# Reading an antibody interface with a DUF305 protein

The target is a DUF305 domain-containing protein from Alphaproteobacteria.

Target sequence: MMDYGSMDHSQMDHGSMMESVDPAAAATPSTRAFKAANSTMHQNMAIPYSGDADKDFIAGMIPHHEGAVAMARVVLEHGKDPEIRKLAEDIIAAQDREISQMKTWQAKNAKP

Starting antibody Fv, with heavy and light chains each numbered sequentially: VH: EVQLVQSGAEVKKPGSSVKVSCKASGYTFTEHYMHWVRQAPGQGLEWIGEIYPEYDETKYNQKFKDRATLTVDKSTSTAYMELSSLRSEDTAVYYCARGRDPWKPGGLDVWGQGTLVTVSS VL: DIQMTQSPSSVSASVGDRVTITCKASQSVFSFLAWYQQKPGKSPKLLIYKVGTRESGVPSRFSDSGSGTDFTLTISSLQPEDFATYFCQQNLESPWTFGGGTKVEIK

A model of the two together, with the target as the first chain:
Amino acid sequence: MMDYGSMDHSQMDHGSMMESVDPAAAATPSTRAFKAANSTMHQNMAIPYSGDADKDFIAGMIPHHEGAVAMARVVLEHGKDPEIRKLAEDIIAAQDREISQMKTWQAKNAKP
Amino acid sequence: EVQLVQSGAEVKKPGSSVKVSCKASGYTFTEHYMHWVRQAPGQGLEWIGEIYPEYDETKYNQKFKDRATLTVDKSTSTAYMELSSLRSEDTAVYYCARGRDPWKPGGLDVWGQGTLVTVSS
Amino acid sequence: DIQMTQSPSSVSASVGDRVTITCKASQSVFSFLAWYQQKPGKSPKLLIYKVGTRESGVPSRFSDSGSGTDFTLTISSLQPEDFATYFCQQNLESPWTFGGGTKVEIK
Repeated sequence: MMDYGSMDHSQMDHGSMMESVDPAAAATPSTRAFKAANSTMHQNMAIPYSGDADKDFIAGMIPHHEGAVAMARVVLEHGKDPEIRKLAEDIIAAQDREISQMKTWQAKNAKP
Repeated sequence: EVQLVQSGAEVKKPGSSVKVSCKASGYTFTEHYMHWVRQAPGQGLEWIGEIYPEYDETKYNQKFKDRATLTVDKSTSTAYMELSSLRSEDTAVYYCARGRDPWKPGGLDVWGQGTLVTVSS
Repeated sequence: DIQMTQSPSSVSASVGDRVTITCKASQSVFSFLAWYQQKPGKSPKLLIYKVGTRESGVPSRFSDSGSGTDFTLTISSLQPEDFATYFCQQNLESPWTFGGGTKVEIK
């Protein structure tokens, strides 16, 4: 079964689509950057679970936070609204601190 | 193997233009920014600009905005940097360099061998 | 433009020494900082990016630290092949800017 690529004429509604992407928006630098950041985050969050909730939380949350930082940088490069740009700066600062904390914990709890 | 191979050295007179080529291989050319950086003799590195090949989208260091033109030929996976109104202070080695990540934070992970452009009368 | 000030401009050191290079940004670049090595007559080579991430194949003796405006590159035990000039670079915002370089000479 195809989600979008299988077009049923009786179900086609130009204003009501399950997968709707404006082609012009898809071509912009910011959309491209957001998609790349999101793809990288999901790839890195696909961790081999150990069954230890503490370790698995840290292993998954580091790439999750890195993805958030990546998206915030997209805003700093392409965003224009001062309030949103300030939010992005705050997100980067806070999440970099949390990433550092998590990596420190991970280093202390590494198993050979 | 990812490679960037640049055109050969050029000697130019003041007021003329130069166009340096950078042939990419070993990766999907349209999925990475291509950057241009120059280095005057005995000097540091200076960013000229970048282009995203899929959409020909460019951004320039304001210092070069009126004189530099970045283009690509997607069919040959080749990037170009043209610098006009050359002056003696434009004498430098010009590098193309690939952006490591498609969304830019990873720095410049592959560099061409450099093209010496000498501007003298 | 964000200015990157690198120090020292040069250092002479012996094999086995610990070498530290500093880089200061004129405004916060958070962790969007990369380090490059350049040997005479060669192109720069990426060592570390996004503070803390070593490029593949870069020896573990190279590490960096910092956030915001103050950053360091450390070579924990200098090897003969580490003779080179090192550059920091911010890639938070355009134009991307480089430090002035630090030439590391082996005594």

Every structure and every shift in binding described here comes from computation rather than measurement.

## Round 1: light F30N

How does light F30N affect binding strength?

Prediction: Binding strength decreases. In CDR-L1, light F30 rests against target E89 and I92. With asparagine, the binder cannot be placed reliably, perhaps because a small polar group cannot replace the ring. The starting design remains the reference, the best design so far and the basis for the next round.

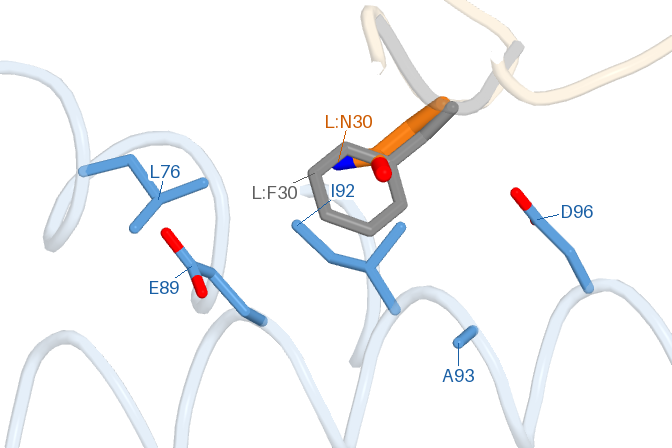
Light F30N, laid onto the reference pose near target E89 and I92, with the old side chain gray, the new one orange and target residues blue. Only one of the repeated predictions is pictured each time, with dashes for its possible hydrogen bonds; the text follows the consensus of the predictions, so the two can differ.

## Round 2: light S31K

With light S31K, would the binder hold the target more firmly?

Prediction: No, about as firmly as before. Light S31 hydrogen-bonds to target D96, whereas lysine simply lies against it. Light K50 loses its salt bridge to that aspartate, and light F32 its contact with target I92. The new packing may offset these losses, but the change is not kept.

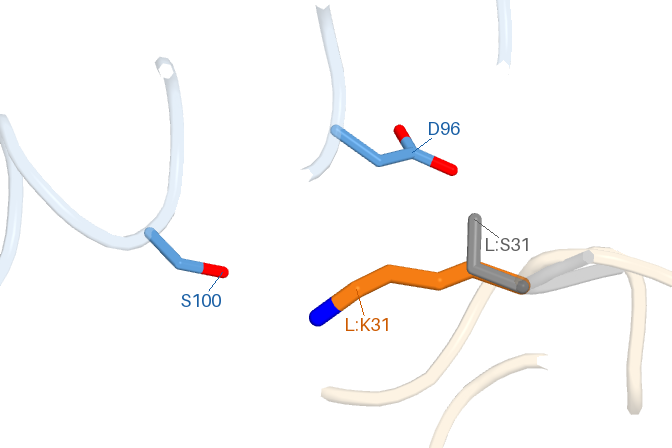
Light S31K beside target D96 and S100.

## Round 3: light F32L

Judge the light F32L variant: does binding drop?

Prediction: Yes, it drops. The ring of light F32 sits against target V69, R73 and I92, while the leucine variant has no dependable pose. Leucine is also hydrophobic, so the ring's size and flat shape probably matter.

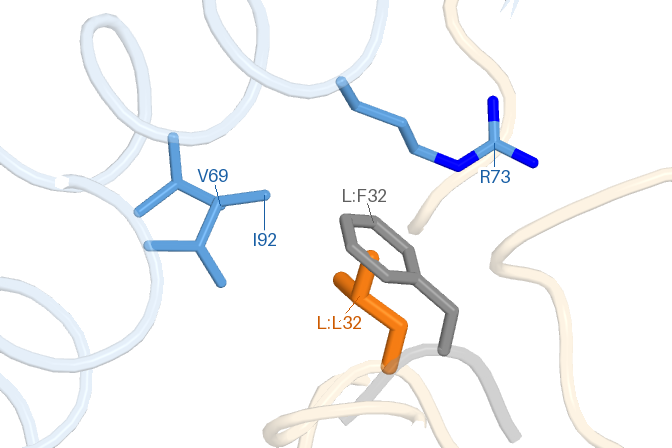
Light F32L among target V69, R73 and I92.

## Round 4: heavy Y33Q and P105E

Do heavy Y33Q and P105E together weaken or strengthen the grip?

Prediction: They strengthen it. Heavy Y33 in CDR-H1 grazes target R32, and glutamine makes no lasting contact. In CDR-H3, heavy P105 brushes target R73, while glutamate brushes target V69 and A70.

Nearby, heavy E31 gains packing and a salt bridge with target R32, heavy E57 loses its bridge to that arginine, and heavy Y52 reaches target P29. This rearrangement may help, though neither change can be credited alone. Both enter the new reference.

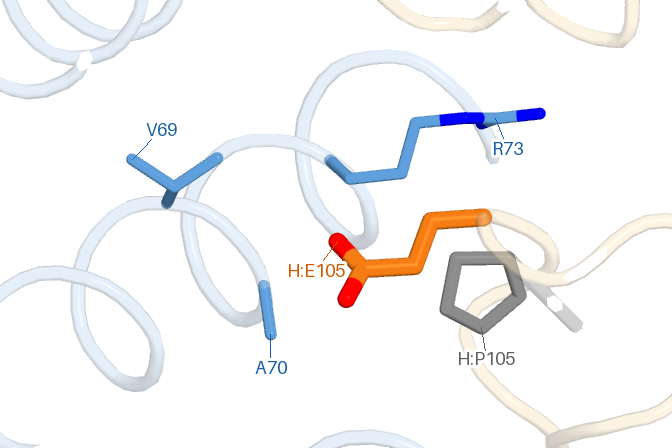
Heavy P105E near target V69, A70 and R73.

## Round 5: heavy P102M

What does heavy P102M do to binding strength?

Prediction: It is essentially unaffected. Heavy P102 in CDR-H3 lies against target A33 and A36, and methionine against target R32 and A36. Heavy E54 replaces heavy E31 as that arginine's salt-bridge partner. The trade looks even, and the reference keeps proline.

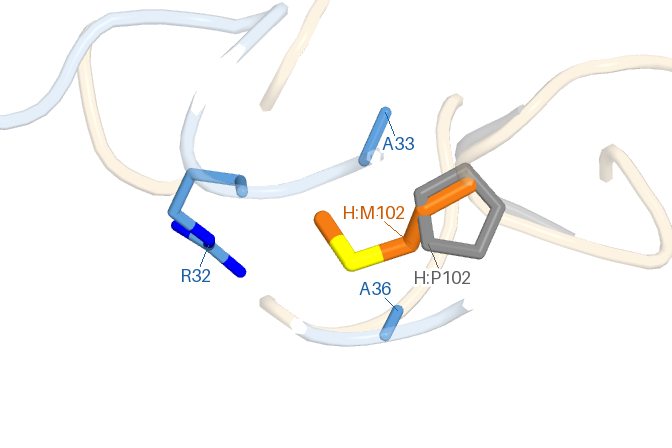
Heavy P102M beside target R32, A33 and A36.

## Round 6: light F30K

Would light F30K give the binder a firmer hold?

Prediction: No, a far weaker one. Replacing the ring that covers target E89 and I92 again leaves no trustworthy pose. Lysine could in principle pair with the glutamate, but charge seems a poor substitute for a broad nonpolar face.

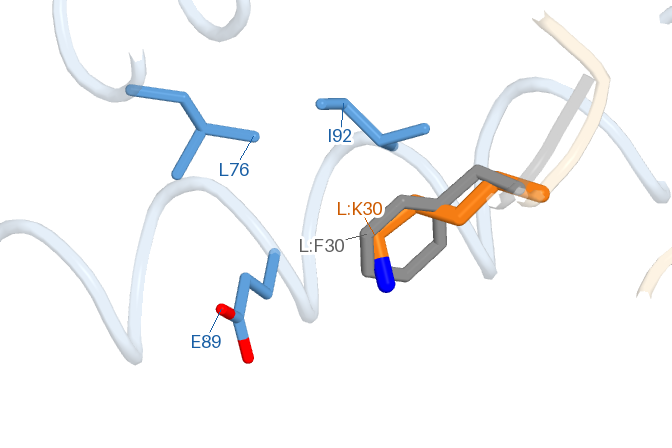
Light F30K near target L76, E89 and I92.

## Round 7: heavy P102W and light K50H

Consider heavy P102W with light K50H: does binding drop?

Prediction: Yes, it drops sharply. In the reference, heavy P102 meets target A33 and A36, and light K50 in CDR-L2 forms a salt bridge with target D96. The variant cannot be positioned with confidence. Tryptophan may crowd the helix, and mostly neutral histidine may forfeit the bridge, but their effects cannot be separated.

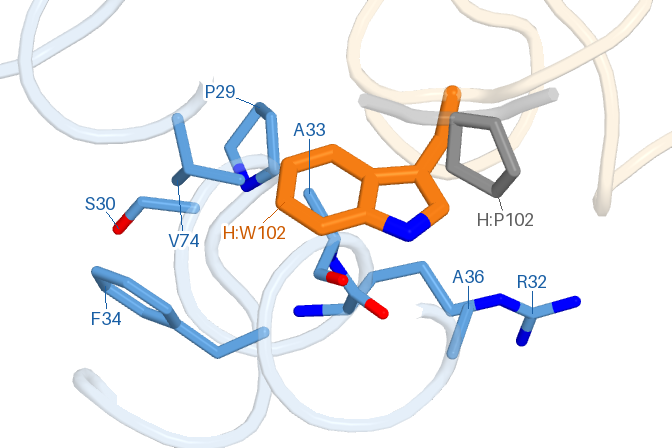
Heavy P102W, laid onto the reference pose near target R32, A33 and A36.

## Round 8: heavy Y52D

Does heavy Y52D weaken or strengthen the grip?

Prediction: It strengthens it. In CDR-H2, heavy Y52 leans on target P29 and R32, whereas aspartate forms a salt bridge with the arginine. Target R32 also gains a backbone hydrogen bond with heavy T30 and contact with heavy P102, while parting from heavy E31. A well-placed negative charge appears to suit this spot better than a ring. The change joins the reference.

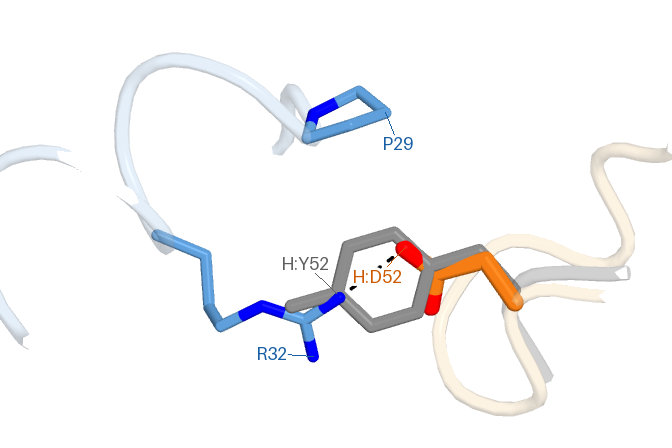
Heavy Y52D beside target P29 and R32.

## Round 9: light N91E

What is the impact of light N91E on binding strength?

Prediction: It decreases greatly. Light N91 in CDR-L3 makes a backbone hydrogen bond to target R73, which glutamate preserves. Elsewhere, heavy Y55 and P102 leave target R32, and light F30 leaves target E89. These losses apparently outweigh new backbone bonds from heavy W103 and K104 to target R73, and heavy P102's contact with target A33.

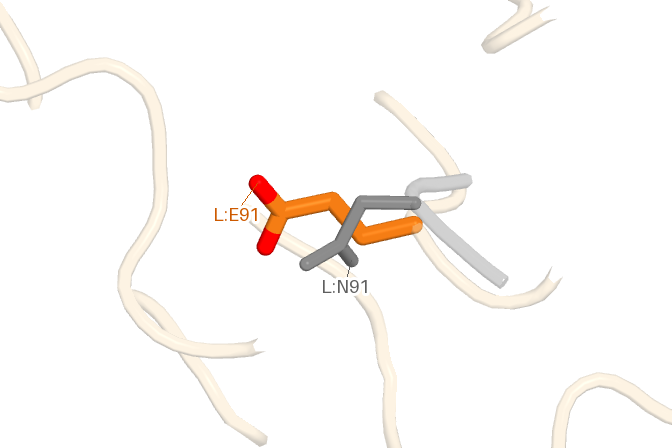
Light N91E, with no target residue close enough to draw.

## Round 10: light N91R

Had the binder carried light N91R, would it hold on more firmly?

Prediction: No, less firmly. The backbone bond to target R73 again survives, and the heavy-chain contacts shift as in round 9. Since both charges fare poorly, the compact, neutral asparagine may help the surrounding loops sit well.

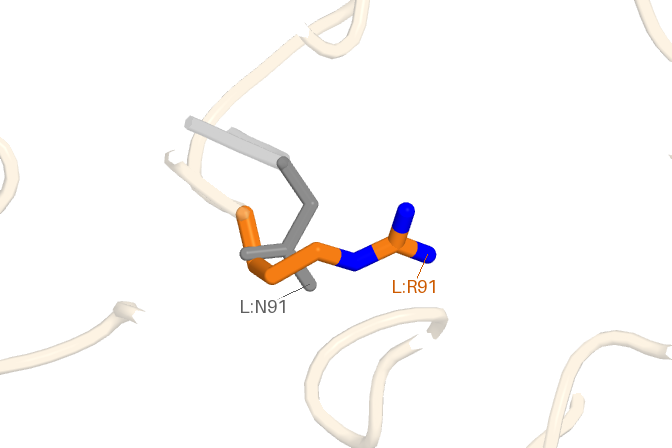
Light N91R, with no target residue within drawing range.

## Round 11: heavy W103S

Judge heavy W103S: does binding drop?

Prediction: Yes, it drops. Heavy W103 in CDR-H3 spans target A36, A37, T40 and A70, small helical residues that leave room for a large ring. Serine only skims the surface. Heavy E105 settles against target A70, but probably cannot replace so much hydrophobic contact.

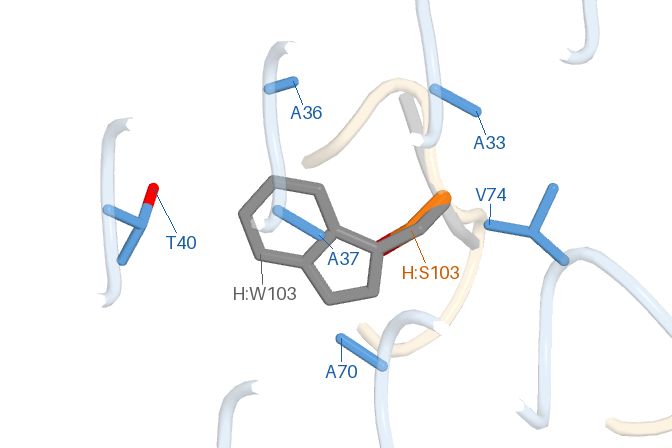
Heavy W103S facing target A36, A37, T40 and A70.

## Round 12: heavy E31D and K104G

Do heavy E31D and K104G loosen or tighten the grip?

Prediction: They loosen it greatly. Either acid at heavy 31 only grazes target R32. Heavy K104 lies against target E77 and forms a salt bridge with it, while glycine offers just a backbone hydrogen bond to target R73. Heavy Y55 and P102 also leave target R32. Losing lysine is the likelier cause, although this pair does not isolate it.

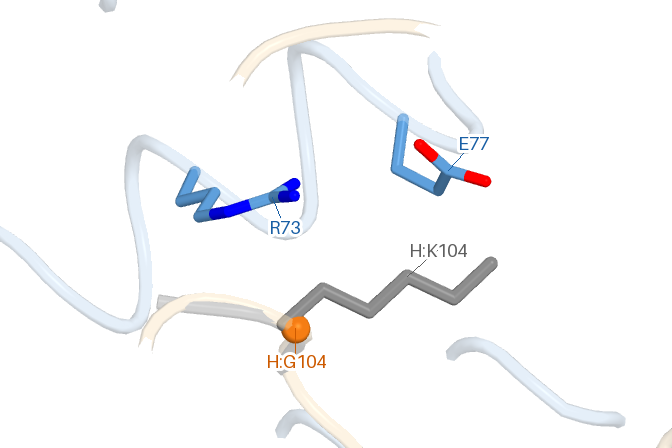
Heavy K104G near target R73 and E77.

## Round 13: light F30R

How does binding strength respond to light F30R?

Prediction: It decreases steeply. Arginine forms a salt bridge with target E89, but the ring's packing against target E89 and I92 is gone. Together with asparagine and lysine, this suggests that nonpolar coverage matters more here than matching charges.

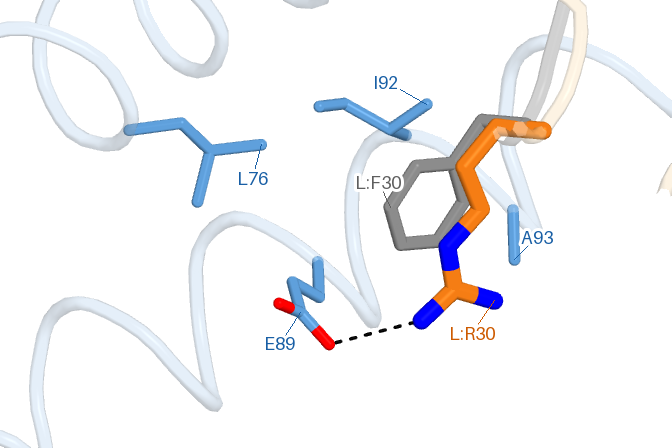
Light F30R beside target L76, E89 and I92.

## Round 14: heavy E105L

Would the binder hold on more firmly with heavy E105L?

Prediction: No, less firmly. Glutamate scarcely reaches target V69 and A70, while leucine nestles against both and target R73. Light F32 also gains contact with target V69. The contacts do not explain the decline.

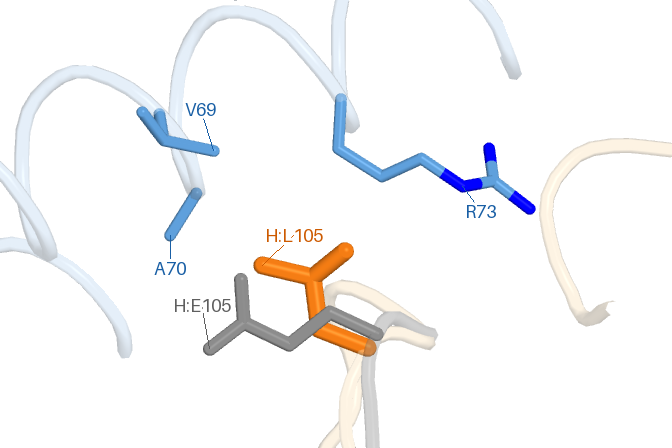
Heavy E105L against target V69, A70 and R73.

## Round 15: heavy Q33Y

Consider heavy Q33Y: does binding drop?

Prediction: No, it climbs. Glutamine hardly touches target R32, while the restored tyrosine hydrogen-bonds to it and heavy E54 adds a salt bridge. Heavy P102 shifts from target R32 to A33, and hydrogen bonds from heavy T30 and Y55 disappear. The fuller set of side-chain partners around the arginine plausibly outweighs those losses. The reference takes back its starting tyrosine.

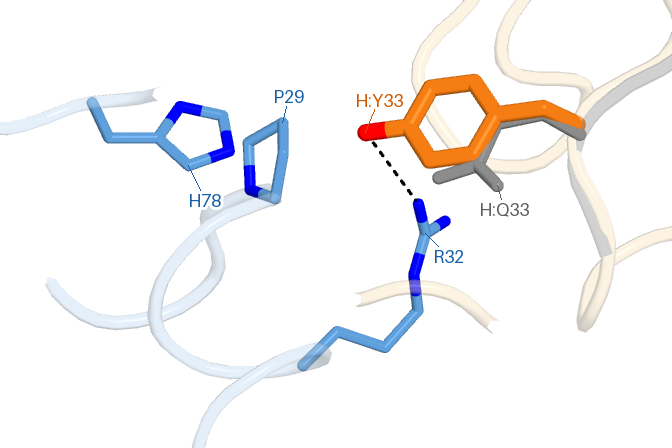
Heavy Q33Y near target P29, R32 and H78.

## Round 16: heavy Y55D

Is the grip weakened or strengthened by heavy Y55D?

Prediction: It is weakened. Heavy Y55 in CDR-H2 covers target A27, T28, P29 and R32, where a loop meets a helix. Aspartate merely brushes target P29, and heavy E54 loses its bridge to target R32. This position seems to need the ring's breadth.

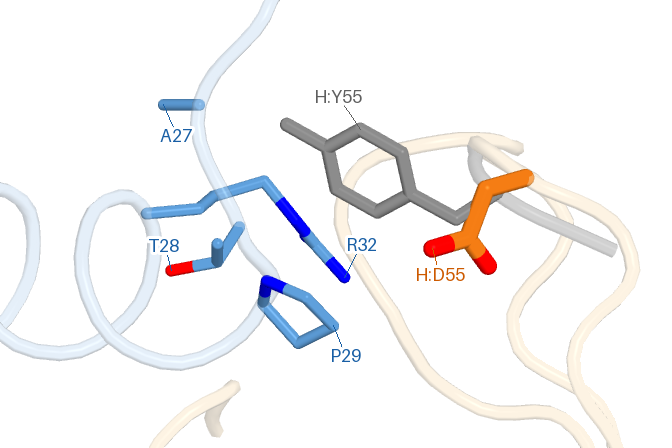
Heavy Y55D beside target A27, T28, P29 and R32.

## Round 17: heavy W103S and K104R

What effect do heavy W103S and K104R have on binding strength?

Prediction: It decreases greatly. Serine again gives up the tryptophan's broad contact. Arginine keeps the salt bridge to target E77 but brings positive charge close to target R73, and light K50 loses its bridge to target D96. Repulsion may compound the lost packing, though heavy K104R is not tested alone.

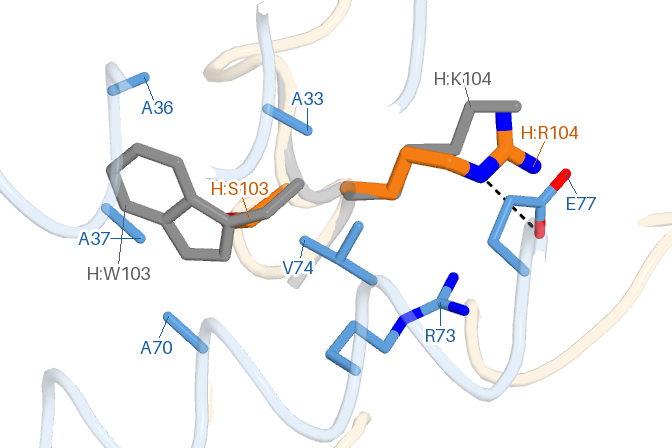
Heavy W103S and K104R near target A36, A70, R73 and E77.

## Round 18: heavy Y55D and light S31L

With heavy Y55D and light S31L, would the hold be firmer?

Prediction: No, it would be looser. This time the aspartate forms a salt bridge with target R32, while heavy E54 loses its own. Leucine trades serine's hydrogen bond to target D96 for packing against target I92 and D96. Light F30 and L92 gain contact with target L76, but light F30 leaves target I92 and light K50 loses its bridge. The missing tyrosine probably contributes, as in round 16.

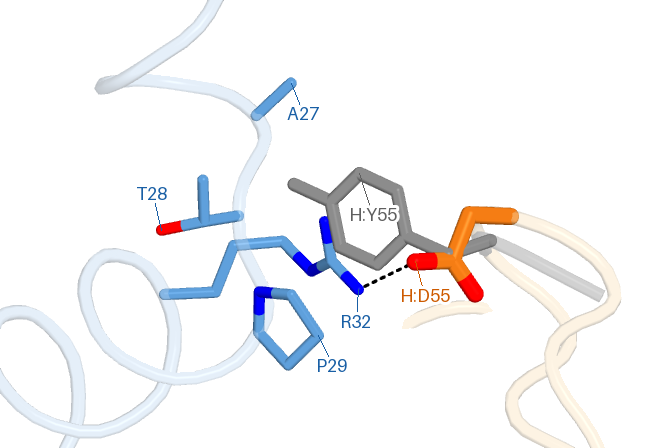
Heavy Y55D in the paired variant, near target A27, T28, P29 and R32.

## What this target wants from a binder

The best design is the reference from round 15, which differs from the start by heavy Y52D and P105E. Its predicted binding is far better than the starting design's, with moderate confidence in the modelled interface.

Final sequence: VH: EVQLVQSGAEVKKPGSSVKVSCKASGYTFTEHYMHWVRQAPGQGLEWIGEIDPEYDETKYNQKFKDRATLTVDKSTSTAYMELSSLRSEDTAVYYCARGRDPWKEGGLDVWGQGTLVTVSS VL: DIQMTQSPSSVSASVGDRVTITCKASQSVFSFLAWYQQKPGKSPKLLIYKVGTRESGVPSRFSDSGSGTDFTLTISSLQPEDFATYFCQQNLESPWTFGGGTKVEIK

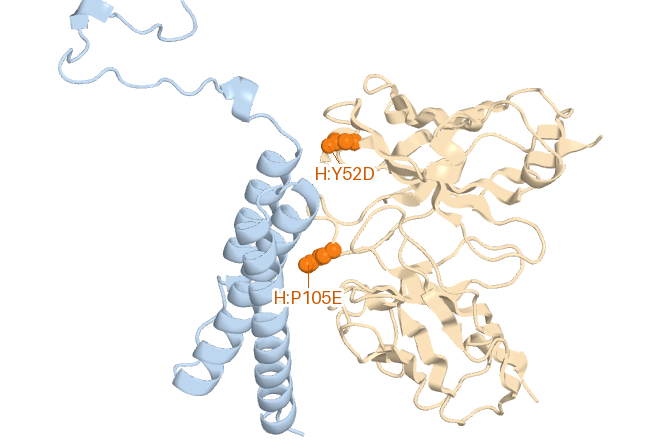
The final complex, with the target pale blue, the binder pale orange and heavy Y52D and P105E as orange spheres.

The predictions favor aromatic side chains at four positions: heavy W103 over the target's alanine-rich patch, heavy Y55 around target P29, and light F30 and F32 beside target I92.

They also favor specific polar partners. Heavy Y33, D52 and E54 surround target R32, heavy K59 and K104 pair with target E77, and light S31 and K50 engage target D96. Neutral asparagine is preferred at light 91, whose backbone bonds to target R73. At heavy 105, glutamate is preferred to leucine for reasons that remain unclear.

The predictions argue against replacing those four rings, even to gain a salt bridge, and against long charged residues at light 91. More tentatively, from paired changes, they discourage disturbing heavy K104 or light K50, or putting tryptophan at heavy 102.